Minibinder designs against glucosamine--fructose-6-phosphate aminotransferase

Target, from a Gammaproteobacteria bacterium (possibly a single domain of the enzyme): MPLIDLDLRCCADWIGRGFDAECLRDRLNGLPAGVLPLAGACTQGGLVDESARSIGMLRNWHEGGCGHVRIGVFFGEVVAGCNCNDDPVTGNVYACFDLRIDPHQARTGVTAVED

Starting minibinder, 94 residues: SKSAEEIIEELIEILAEADGAKDEEEIREELKNVKDDPLMVLFILIKYIKRLIKKGKEEKLRKVAEKLKDKLEEINPELGEKLVEVAEKAMKSQ

Predicted structure:
Amino acid sequence: MPLIDLDLRCCADWIGRGFDAECLRDRLNGLPAGVLPLAGACTQGGLVDESARSIGMLRNWHEGGCGHVRIGVFFGEVVAGCNCNDDPVTGNVYACFDLRIDPHQARTGVTAVED
Amino acid sequence: SKSAEEIIEELIEILAEADGAKDEEEIREELKNVKDDPLMVLFILIKYIKRLIKKGKEEKLRKVAEKLKDKLEEINPELGEKLVEVAEKAMKSQ
């Protein structure tokens, strides 16, 4: 399972109590650009633009002593124009990931998912 | 002006018409849980759009897509374009 440099364990002590969605949402909304593997969702050969990124928590569950969260991510794909005088075009991209938060692991597991 | 609850009820009706009554209760529960969060409404709509495409019901979706866009824009004007663009890409990738 790929690991990203994201420590969600400060929000991960929710095993057995349900999710602290507000804490997790705040940490996800504060993510630096480049942490999530968004490039794989681009279909036009463009560059990832996270300046207007939006993240939503779609579901959460507990399994194997870990917290799991499915997130949806809207972000931009910037595609260069056909010639040097054309403005770049930014398209909307939507990607989903399952996050695995192990209370004993500093890095978060991330898996791209379809729905 | 319409309340968030009225807009959510209209979205439920549009999706249930397209998908059939079988999923209406699930659609209702999910959308009502996020009625005050327009971004989450968008994410839920995308979920159901993708399910309709996988079920081969994209002709029904094309018939209601403008209604979904218009209703979502009553909640947040910027979200309608996101819905349509994602729906079009999903239909092409199938």
């Amino acid at each position: 399972m790929p690991l990203i440099d994201l420590d969600l364990r400060c929000c991960a002590d929710w095993i057995g109590r349900g999710f602290d969605a507000e804490c997790l949402r705040d940490r996800l909304n504060g993510l630096p650009a480049g942490v999530l593997p968004l490039a794989g969702a681009c279909t036009q050969g463009g560059l990832v633009d996270e300046s207007a990124r939006s993240i939503g928590m779609l579901r959460n569950w507990h399994e194997g002593g870990c917290g799991h969260v499915r997130i949806g991510v809207f972000f931009g794909e910037v595609v260069a124009g056909c010639n040097c005088n054309d403005d770049p075009v930014t398209g909307n991209v939507y990607a989903c990931f399952d996050l695995r938060i192990d209370p004993h692991q500093a890095r978060t597991g991330v898996t791209a998912v379809e729905d | 002006s319409k309340s968030a609850e009225e807009i959510i009820e209209e979205l439920i009706e549009i999706l249930a018409e397209a998908d059939g009554a079988k999923d209406e209760e699930e659609i209702r529960e999910e959308l009502k849980n996020v009625k005050d969060d327009p971004l989450m409404v968008l994410f839920i709509l995308i979920k159901y759009i993708k399910r309709l495409i996988k079920k081969g019901k994209e002709e029904k979706l094309r018939k209601v897509a403008e209604k979904l866009k218009d209703k979502l824009e009553e909640i947040n004007p910027e979200l309608g374009e996101k819905l349509v663009e994602v729906a079009e890409k999903a239909m092409k990738s199938q």

The site lay on the target's strands, with hydrophobic side chains at Ile55, Leu58, Phe74 and Tyr94, small residues at Ser54, Gly56 and Gly72, and polar Asn92 to one side. The starting binder met it with helices 3 and 5. All structures and effects on binding described here were computed, and none was measured.

Each design was made from, and compared with, the best one so far, called the template. Residues belong to the binder unless assigned to the target.

1. The first design, p.Ile46Leu/p.Lys50Arg, changed helix 3, where Ile46 rested on target Phe74 and Tyr94 and Lys50 grazed target Tyr94 and Asp115. It was predicted to bind worse and could not be placed reliably. Leucine branches farther from the backbone and may have fitted the aromatic rings less well, but arginine could also have been responsible.

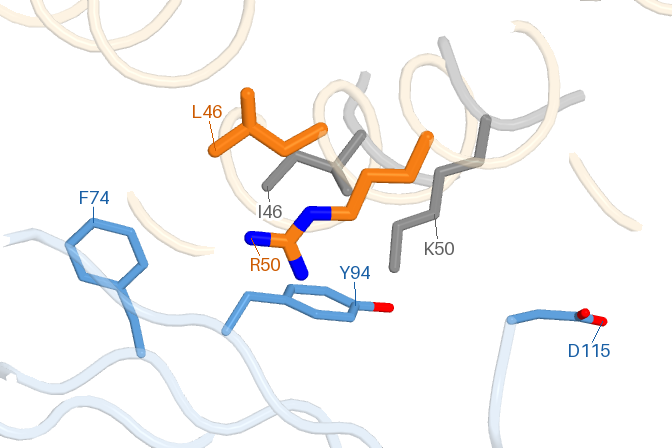
The p.Ile46Leu/p.Lys50Arg mutations near target Phe74, Tyr94 and Asp115, with old side chains gray, new ones orange and target residues blue. The close-ups each come from a single predicted structure, whose polar contacts are dashed; only those that persist from model to model count as bonds in the text.

2. On helix 5, p.Glu81Trp/p.Glu85His replaced Glu81, which only brushed target Asn92, and Glu85, which lay against that residue and hydrogen-bonded to it, backbone included. The modelled interface deteriorated, and the binder's position became uncertain. Rigid rings may have suited this polar edge less well than flexible acids.

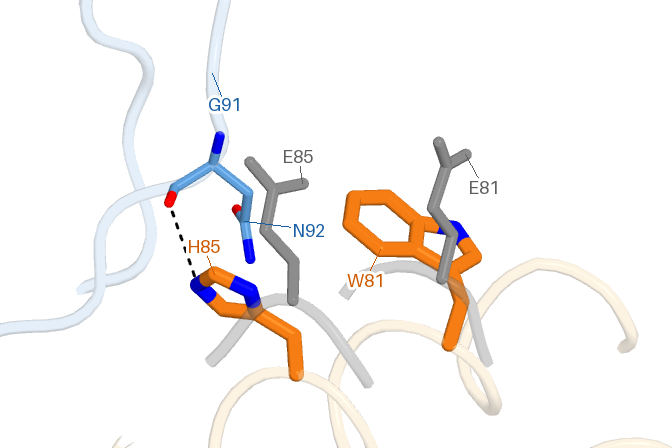
The p.Glu81Trp/p.Glu85His mutations beside target Gly91 and Asn92.

3. The single mutation p.Val86Ala shortened a helix 5 side chain that leaned on target Phe74. The design was predicted to bind more weakly. Ala86 kept no consistent contact and the binder shifted: Leu39 moved from target Ser54 to Phe74, Phe43 left target Ile55 and Gly56, and Glu29 and Glu30 met target Arg59, the former through a salt bridge. Valine's bulk probably helped to hold the original orientation.

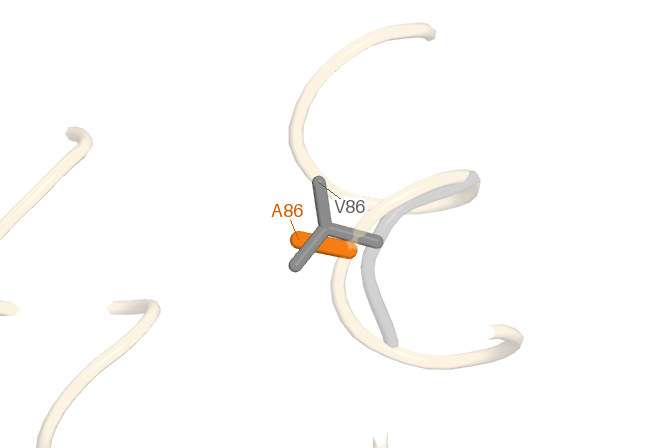
The p.Val86Ala site, with the old binder laid onto the new pose.

4. In p.Leu39Val/p.Ile46Val, smaller side chains replaced Leu39, against target Ser54, and Ile46, against target Phe74 and Tyr94. The pair was expected to hurt binding. Val46 kept both aromatic partners, but Val39 hardly reached the serine. Lys50 settled on target Tyr94, while Lys82 lost its hydrogen bond to target Asn92. Looser packing at either position was a plausible cause.

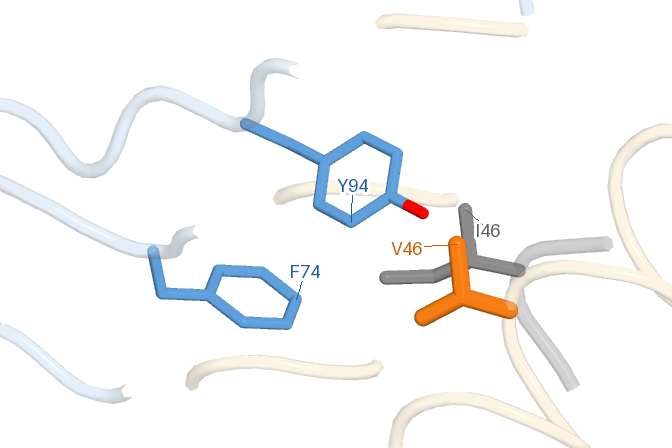
The p.Ile46Val mutation against target Phe74 and Tyr94.

5. Next, p.Leu39Met/p.Lys50Ala altered the leucine on target Ser54 and the lysine at the fringe of target Tyr94 and Asp115. Predicted binding was worse, with no dependable placement. Methionine changed the shape at one end of the patch and alanine removed a charge at the other, and their effects could not be separated.

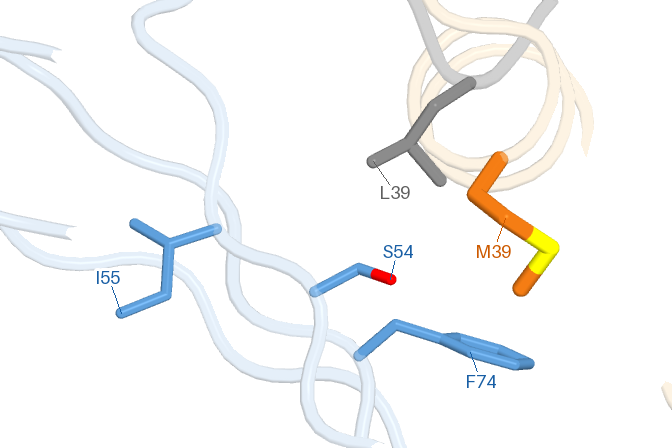
The p.Leu39Met mutation near target Ser54, Ile55 and Phe74.

6. The mutations p.Ile44Tyr/p.Lys47Ile fell on helix 3 residues that had no consistent contact with the target. The modelled interface improved, and this design became the template. Tyr44 hydrogen-bonded to the backbone of target Leu58, Ile47 packed against the same leucine, and Phe43 added target Val73 to its partners. The pair seemed to extend the interface by serving both the polar backbone and the hydrophobic side chain of that leucine, though neither mutation was tested alone.

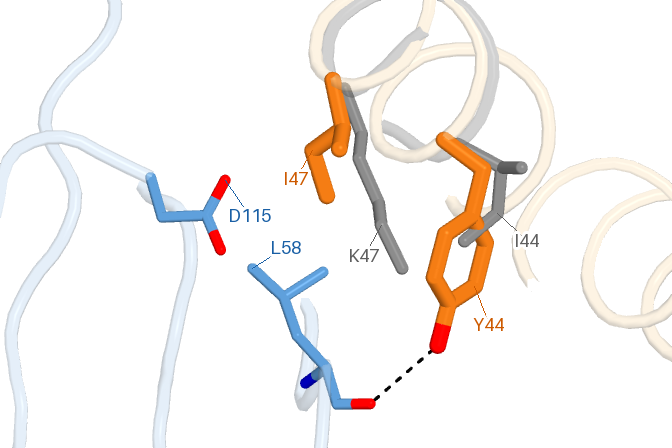
The p.Ile44Tyr/p.Lys47Ile mutations with target Leu58 and Asp115.

7. With p.Leu42Glu/p.Glu81Arg, an acid replaced the leucine lying on target Phe74, and the charge was reversed at a position just touching target Asn92. The design was predicted to bind far worse and had no trustworthy pose. Burying a carboxylate against a phenyl ring is costly, which made Glu42 the likelier culprit, without clearing Arg81.

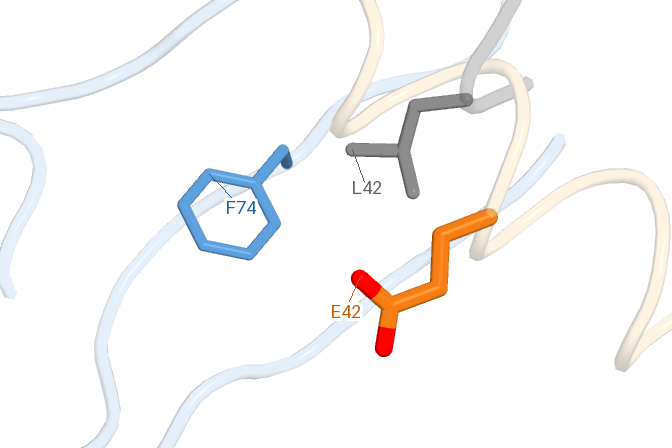
The p.Leu42Glu mutation next to target Phe74.

8. The neighbors changed in p.Leu39Val/p.Met40Leu were Leu39, on target Ser54, and Met40, on target Gly56 and Leu58. The modelled interface deteriorated sharply, leaving the binder's location unresolved. Val39 had already fallen short in design 4, and branched leucine may have lain less easily along the strand than methionine.

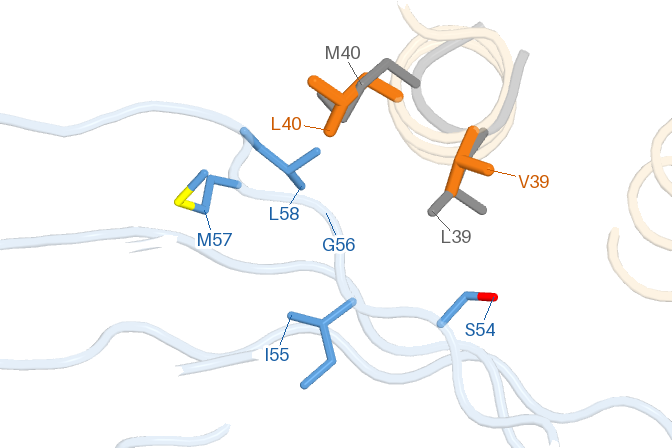
The p.Leu39Val/p.Met40Leu mutations along target Ser54 to Leu58.

9. Both helices were changed in p.Phe43Trp/p.Lys82Arg. Phe43 sat centrally among target Ile55, Gly56, Leu58, Gly72, Val73, Phe74 and Tyr94, while Lys82 lay on target Phe74 and Asn92 and hydrogen-bonded to the latter. Much weaker binding was predicted, and no convincing complex emerged. Tryptophan may have overfilled the shallow hollow above the glycines, although the broader tip of arginine may also have interfered.

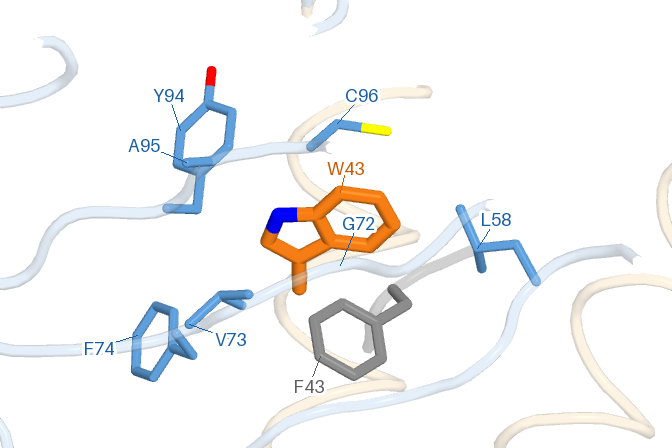
The p.Phe43Trp mutation among target Leu58, Gly72, Phe74 and Tyr94.

10. On its own, p.Phe43Tyr added a hydroxyl to that central ring, which covered target Gly56 and Gly72 between Leu58, Phe74 and Tyr94. This was expected to hurt binding badly, and the pose became unreliable. The hollow probably offered neither room nor a hydrogen-bonding partner for the added group.

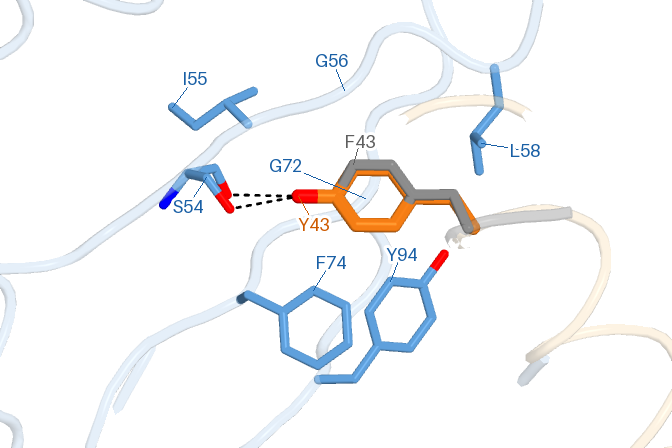
The p.Phe43Tyr mutation near target Gly56, Leu58, Gly72, Phe74 and Tyr94.

11. In p.Leu39Thr/p.Lys50Val, β-branched residues replaced Leu39, on target Ser54, and Lys50, which now skimmed target Tyr94 and Glu114. The design was predicted to bind far more weakly and lacked a credible pose. Both replacements had less reach and favor helices less, so either could have contributed.

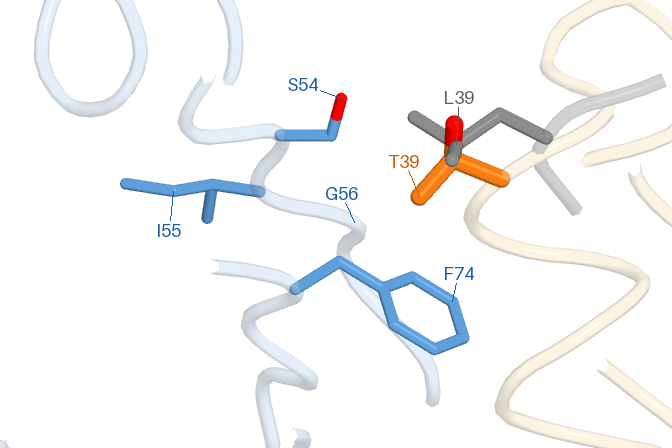
The p.Leu39Thr mutation near target Ser54, Ile55, Gly56 and Phe74.

12. The mutations p.Lys82Tyr/p.Lys89Leu removed lysines from helix 5. Lys82 had touched target Phe74 and hydrogen-bonded to target Asn92, whose backbone accepted a hydrogen bond from Lys89. The modelled interface deteriorated greatly, and the binder could not be positioned with confidence. Leucine cannot donate a side-chain hydrogen bond, and tyrosine may have been too rigid to stand in for lysine.

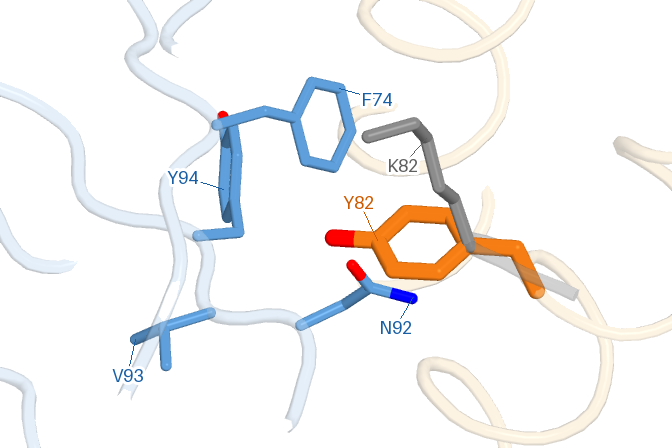
The p.Lys82Tyr mutation beside target Phe74, Asn92 and Tyr94.

13. The mutation p.Glu81Gln neutralized a side chain that lightly touched target Asn92. Predicted binding was essentially unchanged, and the template was retained. Gln81 made the same glancing contact, and Glu85 lost its packing against target Gly91. The charge at this peripheral position appeared to matter little.

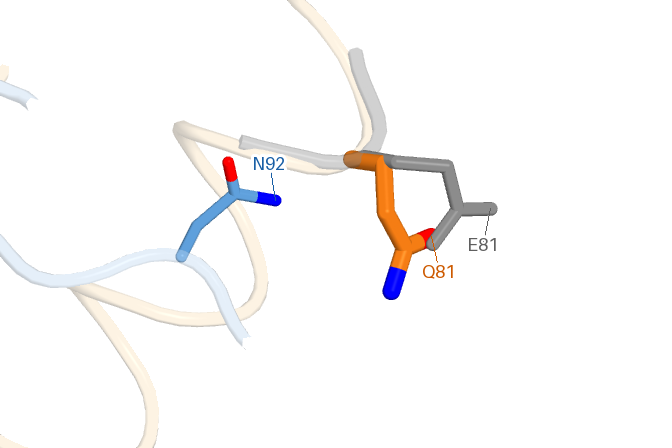
The p.Glu81Gln mutation next to target Asn92.

14. In p.Lys89Tyr, a ring replaced the lysine that hydrogen-bonded to the backbone of target Asn92. The design was predicted to bind much worse, with no well-defined pose. Tyrosine can donate a hydrogen bond, but its stiff, uncharged side chain probably could not reproduce the way lysine reached this backbone.

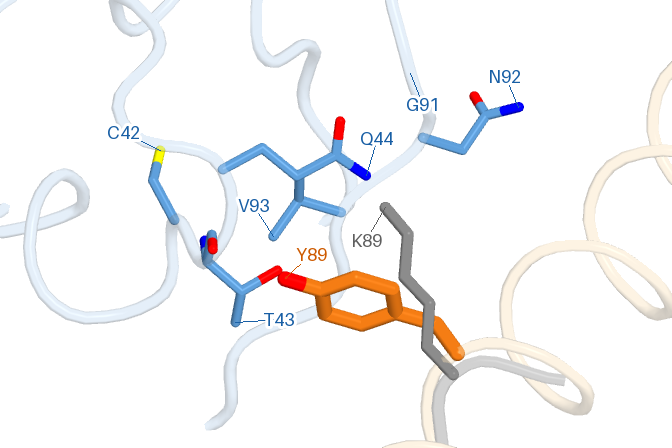
The p.Lys89Tyr variant laid onto the earlier design's pose, near target Thr43, Gln44, Gly91 and Asn92.

15. With p.Phe43Met, a flexible chain replaced the ring that spanned target Ile55, Gly56, Leu58, Gly72, Val73, Phe74 and Tyr94. The design was predicted to bind more tightly and became the template. Met43 kept these partners except Ile55 and Val73, and Lys54 formed a salt bridge with target Asp115. Ile47 left target Leu58, Glu85 left target Gly91, and Lys82 lost its hydrogen bond to target Asn92. Given the results with tyrosine and tryptophan, a slimmer, nonpolar side chain probably fitted the hollow more comfortably.

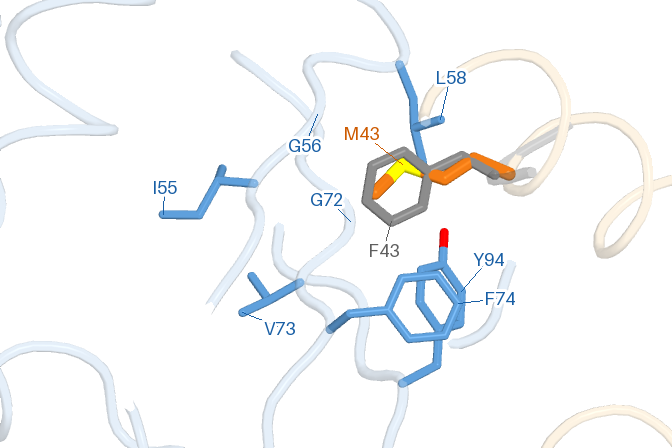
The p.Phe43Met mutation among target Gly56, Leu58, Gly72, Phe74 and Tyr94.

16. The pair p.Glu81Gln/p.Glu85Asp changed Glu81, at the margin of target Asn92, and Glu85, which packed and hydrogen-bonded there. The modelled interface improved, and both mutations were carried into the template. Gln81 still only brushed the asparagine. Asp85 kept the packing and a hydrogen bond but not the bond to the backbone, and the Lys54 salt bridge to target Asp115 disappeared. Since p.Glu81Gln had been neutral on the previous template, the shorter acid was the likelier source of the gain, although the contacts did not explain it.

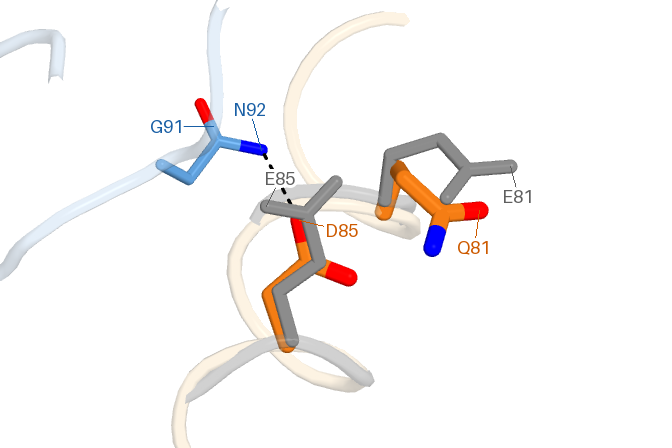
The p.Glu81Gln/p.Glu85Asp mutations beside target Gly91 and Asn92.

17. In p.Lys54Arg/p.Lys89Arg, arginines replaced Lys54, which grazed target Asp115, and Lys89, the donor to the backbone of target Asn92. The swap was expected to hurt binding. Arg54 remained marginal, while Arg89 kept the backbone bond and added a hydrogen bond to target Thr43 and a salt bridge to target Glu77. Leu39 also reached target Phe74. These added contacts did not account for the outcome, and neither arginine could be blamed individually.

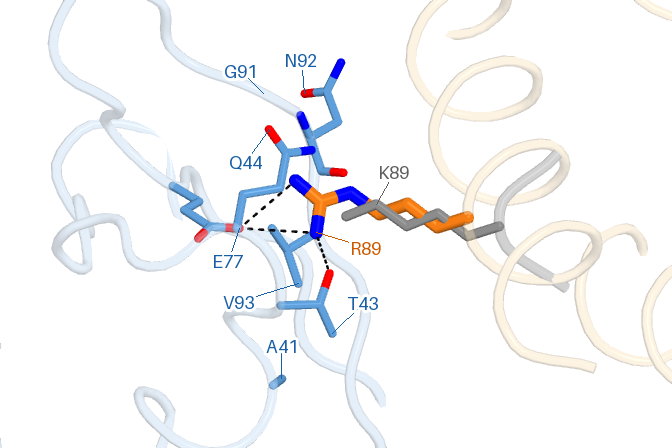
The p.Lys89Arg mutation among target Thr43, Glu77 and Asn92.

18. The mutation p.Lys82Met removed the charge from a side chain that lay on target Phe74. The design was predicted to bind far more weakly. Met82 still lay on that ring, and Leu39 touched it too, so the contacts gave no clear reason. The hydrogen bond to target Asn92 was already absent from the template, which suggested that lysine's charge or its particular shape mattered in some other way.

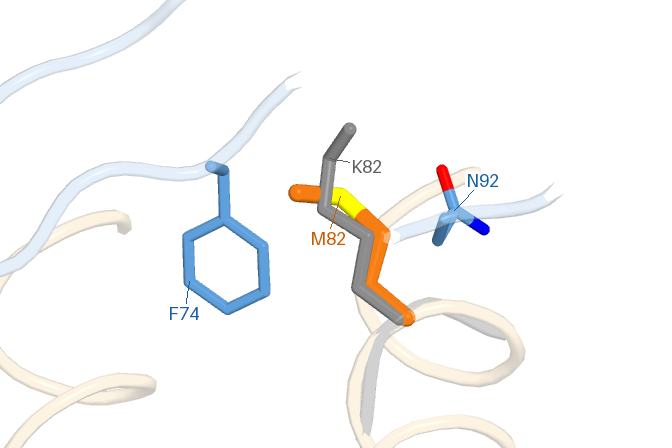
The p.Lys82Met mutation near target Phe74 and Asn92.

The best overall was design 16, carrying p.Phe43Met/p.Ile44Tyr/p.Lys47Ile/p.Glu81Gln/p.Glu85Asp. It had a confidently modelled interface and was predicted to bind far better than the starting binder.

Final sequence: SKSAEEIIEELIEILAEADGAKDEEEIREELKNVKDDPLMVLMYLIIYIKRLIKKGKEEKLRKVAEKLKDKLEEINPELGQKLVDVAEKAMKSQ

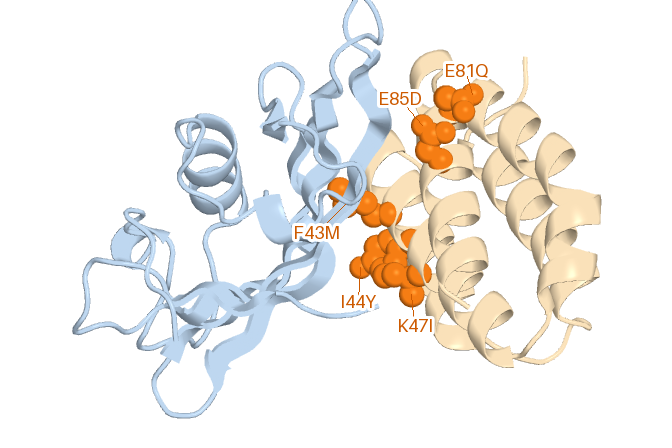
The whole final complex, with the target pale blue, the binder pale orange and side chains that differ from the start as orange spheres.

For this target, the predictions favored a closely fitted hydrophobic center. Position 43 did best as flexible methionine over target Gly56 and Gly72, with phenylalanine workable. Leu42, Ile46 and Val86 covered target Phe74, the last two also meeting Tyr94, while Leu39 and Met40 followed the target strand from Ser54 to Leu58. The Tyr44/Ile47 pair was favored at that end, and its lasting contact was the tyrosine's hydrogen bond to the backbone of target Leu58.

At the edge, the predictions favored Asp85 and Lys89 as hydrogen-bonding partners of target Asn92, and lysine at 82 against target Phe74. Position 81 accepted glutamate or glutamine. The clearest things to avoid were tyrosine at 43 or 89, alanine at 86 and methionine at 82. Tryptophan at 43, an acid at 42 and replacements at 39, 40, 46 or 50 also fared poorly, though only in paired mutations. Extra contacts alone did not ensure better predicted binding.